# Nanobody replacements against a HicB-like antitoxin

The target is a HicB-like antitoxin domain-containing protein from the Terrabacteria group.

Target sequence: MQKITSNLPLSYYMELKYQIILIPDPSGGYVATIEELPGCLSQGDSIEEALDNIAEAKELWLECTYENKQEIELPRTSGNFERYIIRYI

Starting nanobody, numbered sequentially along the chain: QVQLQESGGGLVQAGGSLRLSCAASERLSSILLIGWFRQAPGREREFLAQIFLSFGITYYAESVKDRTTISRDNAKNTVYLEMNNLNADDTGIYFCAAIPRRSSKVYVGYDYWGQGTQVTVSS

Structure prediction before any mutation:
């Protein structure tokens, strides 16, 4: 697992392309999560809302972790494309 | 408020296995996500595994995924962590943590943490 211990700027991490997992919630709507960022997740009434909200969750997660000087796991799938998968239960 | 209690720690022989329990004060159906972490002396806390409780979907840190299993028992309000082939680097305090279901739309980390249980691997 690759972790960052260098002093790269926060903007570097904000531009990383993490895969997003969308999960239809049995109670309605969707949950979105970024697996490499433990505890980073969002909810929305639609896919679009969940994706908008996970973008906010990612930003806040990275800011908090960066400011606390904690390690940030890089995306396991390298690339320059944003991707998401819908996982049905 | 969710309260979490870890158990199952102690002294383990190298090459052996651990099975930790995380008992929750509420039904697992009221909890969105439970995760396991550990912290060795002088090191930062390390993520190990998490499980979405409504979905049963699991995710493991790459460094431990080949020897680690997270599971749950809804009737007992308990989540388990099993890890095999232990070595000295696995020594540390193991914590479970939870994100409860709530009305907010954006979650940025685990809210509730157990007290931790010590695991010591001897050779």
């Amino acid at each position: 697992m690759q972790k960052i211990t260098s002093n790269l700027p926060l903007s570097y991490y904000m531009e990383l392309k993490y895969q997003i997992i969308l999960i239809p919630d049995p109670s309605g709507g969707y949950v979105a999560t970024i697996e490499e960022l433990p505890g980073c997740l969002s909810q929305g009434d639609s896919i679009e809302e969940a994706l908008d909200n996970i973008a906010e969750a990612k930003e806040l997660w990275l800011e908090c972790t960066y400011e606390n000087k904690q390690e940030i796991e890089l995306p396991r799938t390298s690339g320059n494309f944003e991707r998401y998968i819908i996982r049905y239960i | 408020q969710v309260q979490l209690q870890e158990s199952g720690g102690g002294l383990v022989q190298a090459g052996g296995s651990l099975r930790l329990s995380c008992a929750a004060s509420e039904r697992l159906s009221s909890i969105l996500l439970i995760g396991w972490f550990r912290q060795a002396p002088g090191r930062e806390r390390e993520f190990l595994a998490q499980i979405f409780l409504s979905f049963g979907i699991t995710y493991y840190a790459e460094s431990v995924k080949d020897r680690t299993t997270i599971s749950r028992d809804n009737a007992k309000n308990t989540v388990y962590l099993e890890m095999n082939n232990l070595n000295a680097d696995d020594t540390g305090i193991y914590f479970c943590a939870a994100i409860p279901r709530r009305s907010s739309k954006v979650y940025v980390g685990y809210d509730y943490w157990g007290q931790g249980t010590q695991v010591t691997v001897s050779s």

All structures and binding outcomes here are computed predictions, not measurements.

## R101Q and G109E

In the binder's CDR3, R101 grazes target D25 and Q43, and G109 forms a backbone hydrogen bond with target G39. With these replacements, the binder likely ranks below the starting design. E109 keeps that bond and Q101 still grazes Q43, so the contacts do not explain the loss.

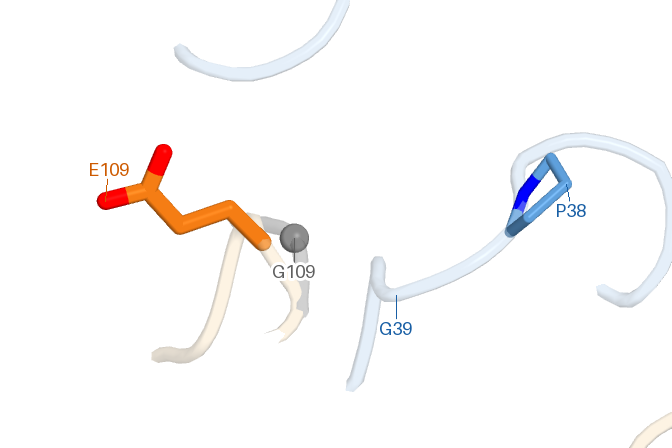
G109E near target P38 and G39, with the old side chain gray, the new one orange and target residues blue. Dashes in these pictures mark polar contacts in a single prediction; the discussion ignores those that don't recur across predictions.

## Y107W and Y110M

CDR3 Y107 lies against target L41 and Q43, hydrogen-bonding to both, while Y110 covers target P38 and G39. Predicted binding deteriorates sharply. W107 loses the Q43 bond and M110 only brushes G39, so either lost tyrosine may be responsible.

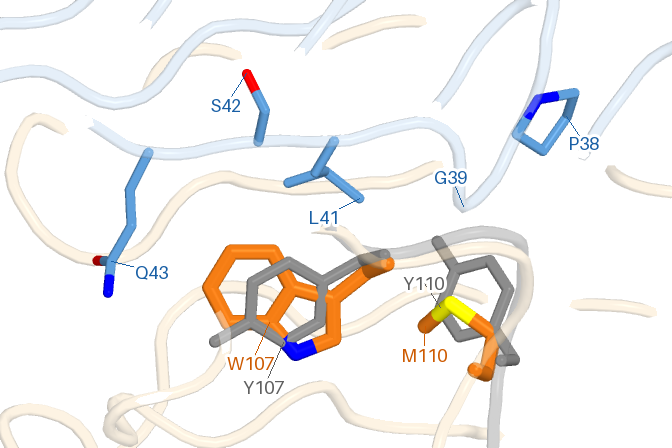
Y107W and Y110M with target P38, G39 and L41 to Q43.

## Y59H, S104N and G109P

CDR2 Y59 contacts target E35 and E36 and hydrogen-bonds to R76. Binder S104 grazes target Q43, and G109 bonds to target G39. The predicted outcome is a large loss of binding. Proline lacks an amide hydrogen, and the G39 bond disappears. H59 gives up E36, and binder Y60 loses its backbone bond to R76, so two patches probably suffer.

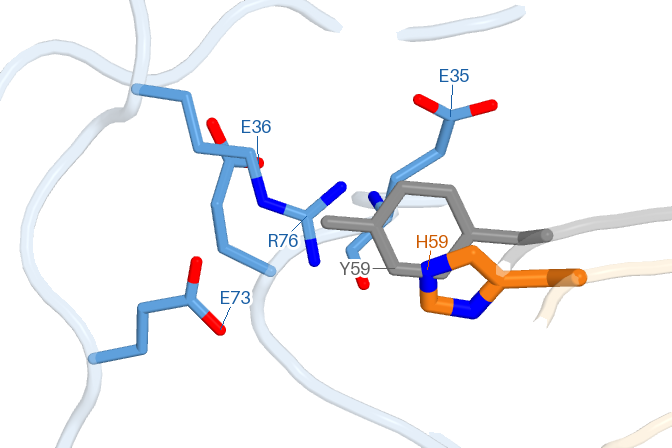
Y59H with target E35, E36, E73 and R76.

## Y59R, K105L and Y107M

Binder Y59 adjoins target R76, and Y107 lies on target L41. CDR3 K105 forms salt bridges with target D45 and E49. This mutant is expected to bind far less tightly than the running best. It has no reliable modelled placement, though an arginine beside R76 could be repelled.

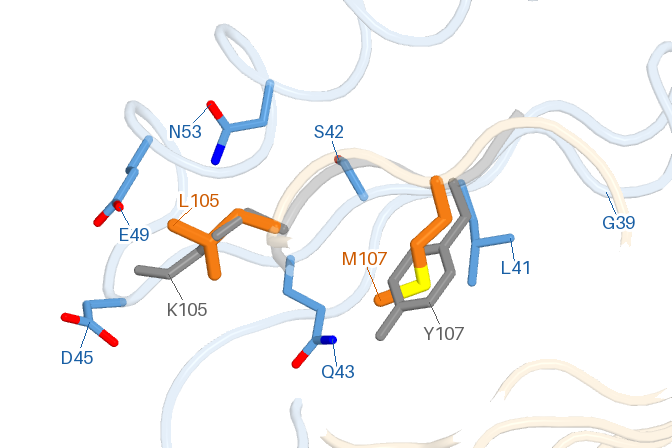
Y107M and K105L near target L41, Q43, D45 and E49.

## L33K and G109Q

CDR1 L33 lightly touches target G39 and L41, next to the bond from binder G109 to G39. The mutant likely ranks far below the running best as a binder. Its position on the target is uncertain; a charge or added bulk may fit this patch poorly.

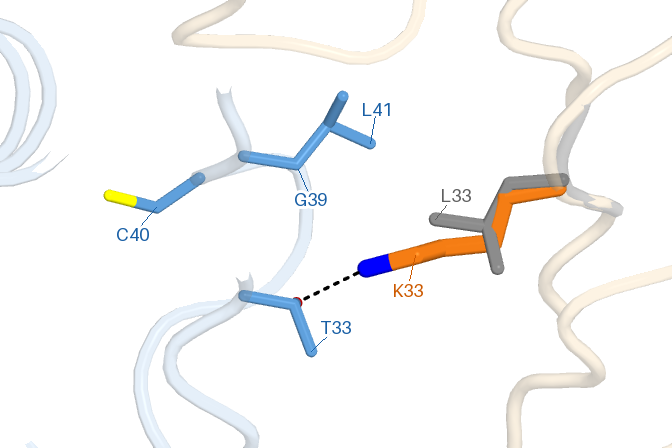
L33K with target T33, G39, C40 and L41.

## I57L and R101H

CDR2 I57 rests against target I23 and R87, while binder R101 grazes target D25 and Q43. Predicted binding improves, and this mutant becomes the running best. L57 keeps the same partners and H101 has no stable contact. Leucine may fit I23 better, but the contacts show no clear cause.

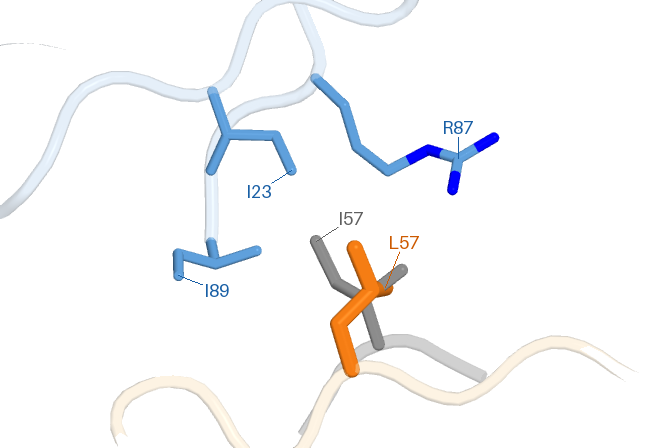
I57L with target I23, R87 and I89.

## L33F and Y110K

Binder L33 skims target G39 and L41, and Y110 covers target P38 and G39. The modelled result is a large loss of binding. No dependable arrangement emerges. F33 may crowd the site, and lysine offers no ring to lay against the target's proline.

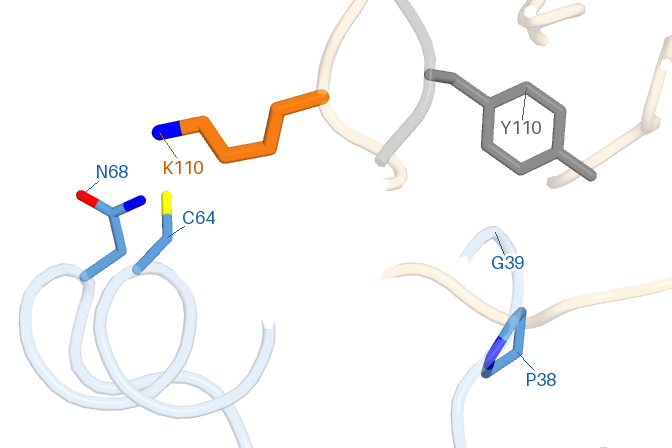
Y110K with target P38, G39, C64 and N68.

## L57A, R102Y and Y110W

Binder L57 contacts target I23 and R87, CDR3 R102 grazes target Q43, and Y110 covers target P38 and G39. This variant is predicted to bind much less tightly than the running best. A57 loses both partners, whereas W110 keeps its own. Lost hydrophobic contact at 57 is a plausible cause, though the replacements are not separated.

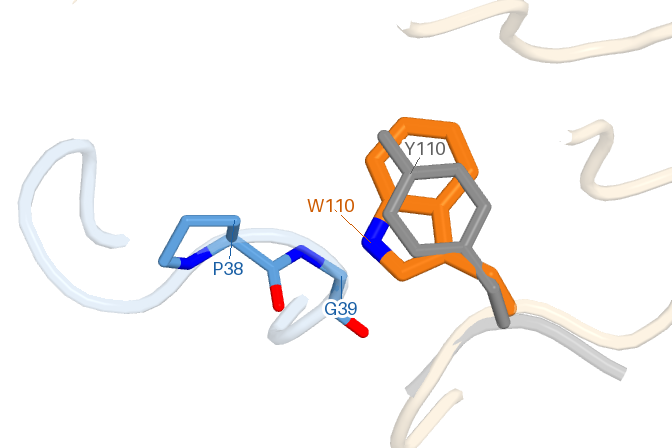
Y110W with target P38 and G39.

## F55V and Y107M

CDR2 F55 spans target I23, D25, P26, V31 and I89, and binder Y107 contacts target L41 and Q43. The mutant likely ranks alongside the running best, which is retained. V55 keeps I23 and I89, and M107 keeps L41. Binder S104 gains a backbone bond to Q43, perhaps compensating. Neither ring appears essential here.

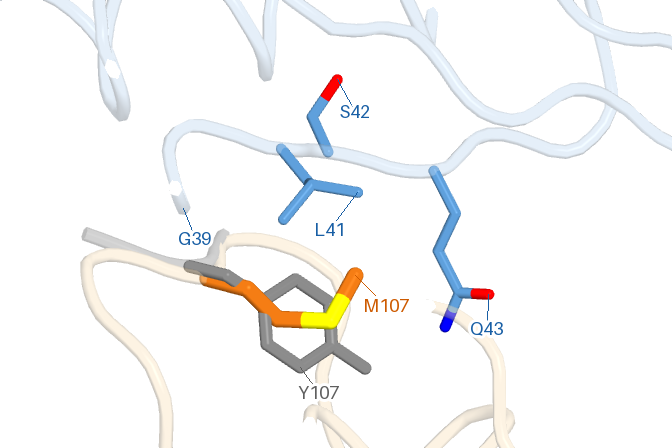
Y107M with target G39 and L41 to Q43.

## K105L, Y107T and V108H

Binder K105 pairs with target D45 and E49, Y107 bonds to target Q43, and CDR3 V108 contacts target helix residues A57 and L60. Predicted binding deteriorates. The backbone bonds survive, but the salt bridges and Y107's bond to Q43 go. H108 trades A57 for W61, and its polar ring may suit this hydrophobic patch poorly.

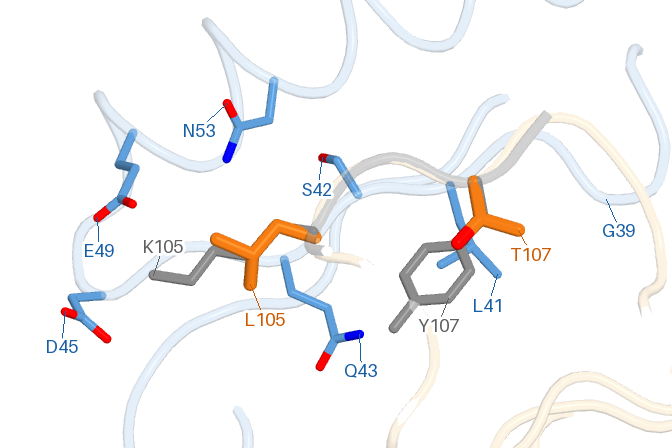
K105L and Y107T near target L41, Q43, D45 and E49.

## Y59V and V106E

Binder Y59 contacts target E35 and R76, and CDR3 V106 sits against target N53, E56 and A57. The computed outcome is a large loss of binding. V59 no longer reaches R76, and E106 places a negative charge beside E56. Both probably contribute.

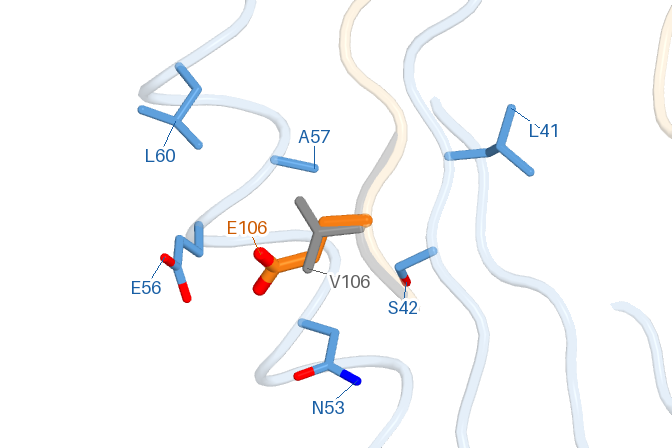
V106E with target N53, E56, A57 and L60.

## F52L and F55R

In CDR2, F52 touches target T33, and F55 spans the patch around target I23, P26 and I89. The mutant is expected to bind more tightly and becomes the running best. L52 contacts I23 and V31, while R55 hydrogen-bonds to the backbone of target P24 and I89. Arginine plausibly suits this spot because its stem retains nonpolar contact while its tip donates hydrogen bonds.

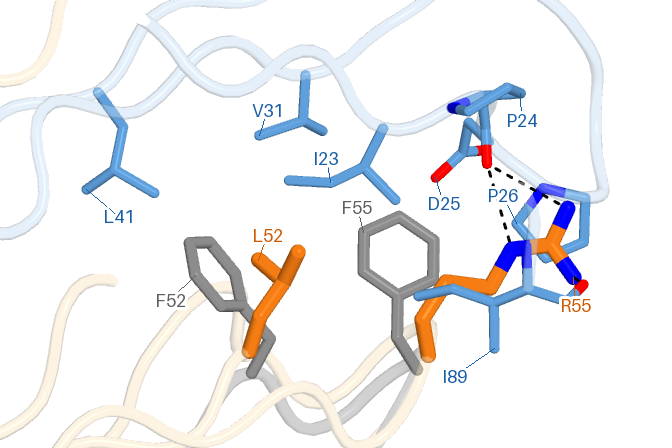
F55R and F52L near target I23, P24, P26, V31 and I89.

## H101R and K105G

Binder H101 grazes target Q43, and K105 forms salt bridges with target D45 and E49. With this pair, the binder likely ranks level with the running best, which stays. G105 keeps only its backbone bond to Q43, while R101 gains a salt bridge with target D25. The gain may offset the loss.

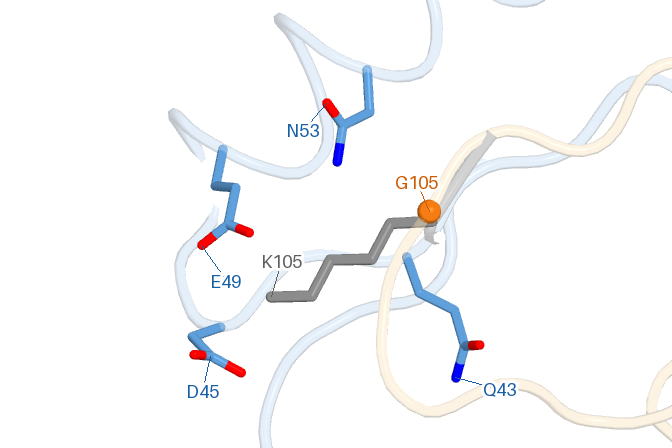
K105G with target Q43, D45, E49 and N53.

## L33N, L53V and H101R

Binder L33 contacts target L41, CDR2 L53 has no persistent partner, and H101 grazes target Q43. Predicted binding improves, making this the running best. N33 keeps L41, and V53 stays off the interface. R101 pairs with target D25, now with K105 intact. That extra salt bridge may explain the gain, although no mutant isolates it.

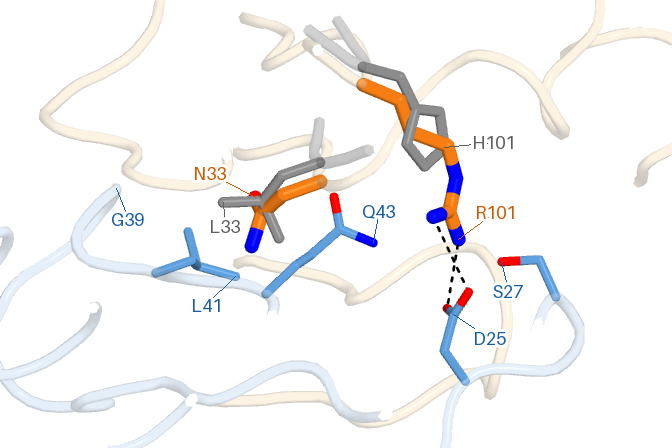
L33N and H101R near target D25, G39, L41 and Q43.

## L57M and Y107N

Binder L57 rests on target I23 and I89, and Y107 stretches along target L41, S42 and Q43. The predicted outcome is a loss of binding. M57 adds target I21, but N107 retains only L41. A short, polar side chain probably covers this strand too poorly.

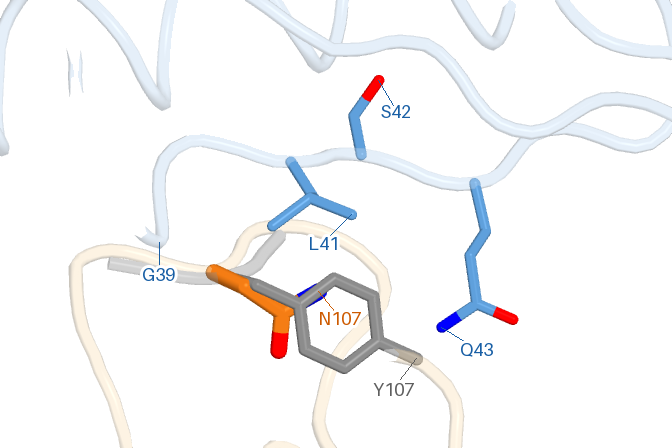
Y107N with target G39 and L41 to Q43.

## R101K and G109A

Binder R101 pairs with target D25, and G109 bonds to target G39. This mutant is expected to bind less tightly than the running best. K101 loses the salt bridge despite keeping its charge, perhaps through shorter reach. A109 retains the backbone bond, though its methyl group may be unwelcome.

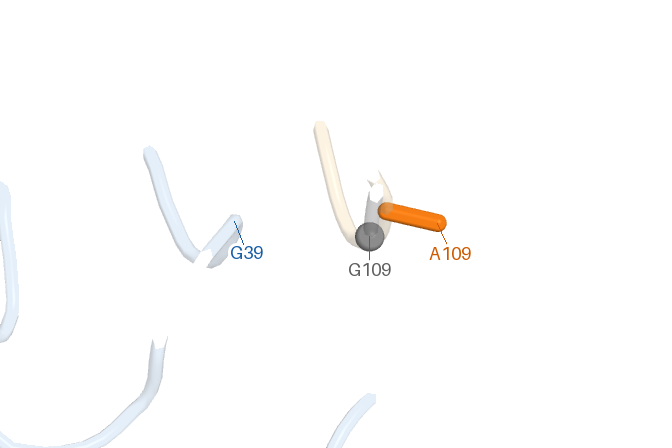
G109A with target G39.

## Y59K, Y107D and Y110W

Binder Y59 hydrogen-bonds to target E73 and R76, Y107 lines target L41 to Q43, and Y110 covers target P38 and G39. The mutant likely ranks far below the running best. No trustworthy complex is modelled. Charges beside R76 and hydrophobic L41 are plausible liabilities.

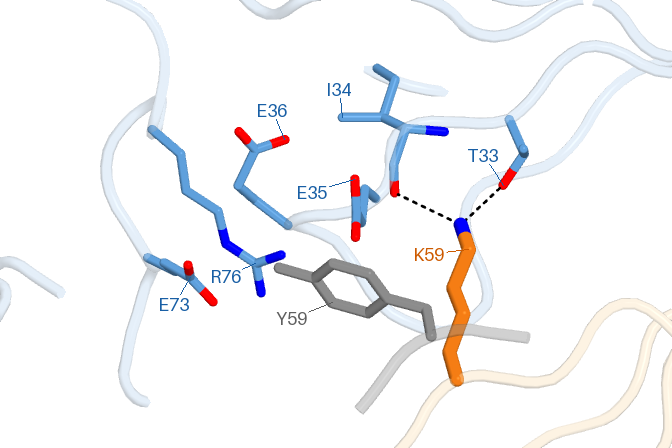
Y59K with target E35, E36, E73 and R76.

## Final design

The best design carries L33N, F52L, L53V, F55R and I57L, with R101 restored. It is predicted to bind far better than the start, through a confidently modelled interface.

Final sequence: QVQLQESGGGLVQAGGSLRLSCAASERLSSILNIGWFRQAPGREREFLAQILVSRGLTYYAESVKDRTTISRDNAKNTVYLEMNNLNADDTGIYFCAAIPRRSSKVYVGYDYWGQGTQVTVSS

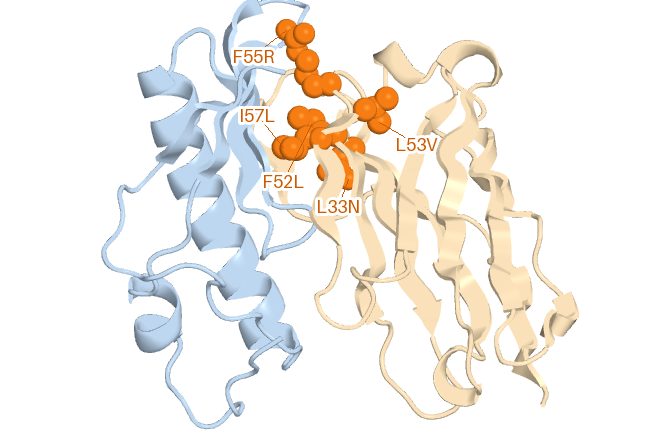
The final complex, target pale blue and binder pale orange, with side chains that differ from the start as orange spheres.

## What the predictions favor

Because replacements always come in groups, these preferences are inferences. The predictions favor a CDR3 whose residues 105, 107 and 109 form backbone bonds with target Q43, L41 and G39. Position 107 suits tyrosine, with methionine tolerated in one mutant. Valines at 106 and 108 meet the target helix, and R101 and K105 pair with target D25, D45 and E49.

In CDR2, the predictions favor leucines at 52 and 57 against target I23, and arginine at 55 reaching the target backbone. Binder Y59, supported by framework Y60 and E62, holds target R76.

Every mutant that replaces binder Y59, G109 or Y110 is predicted to bind worse, so these are best kept. The predictions also argue against lysine or phenylalanine at 33, alanine at 57, an acid at 106 beside target E56, and short polar residues at 107.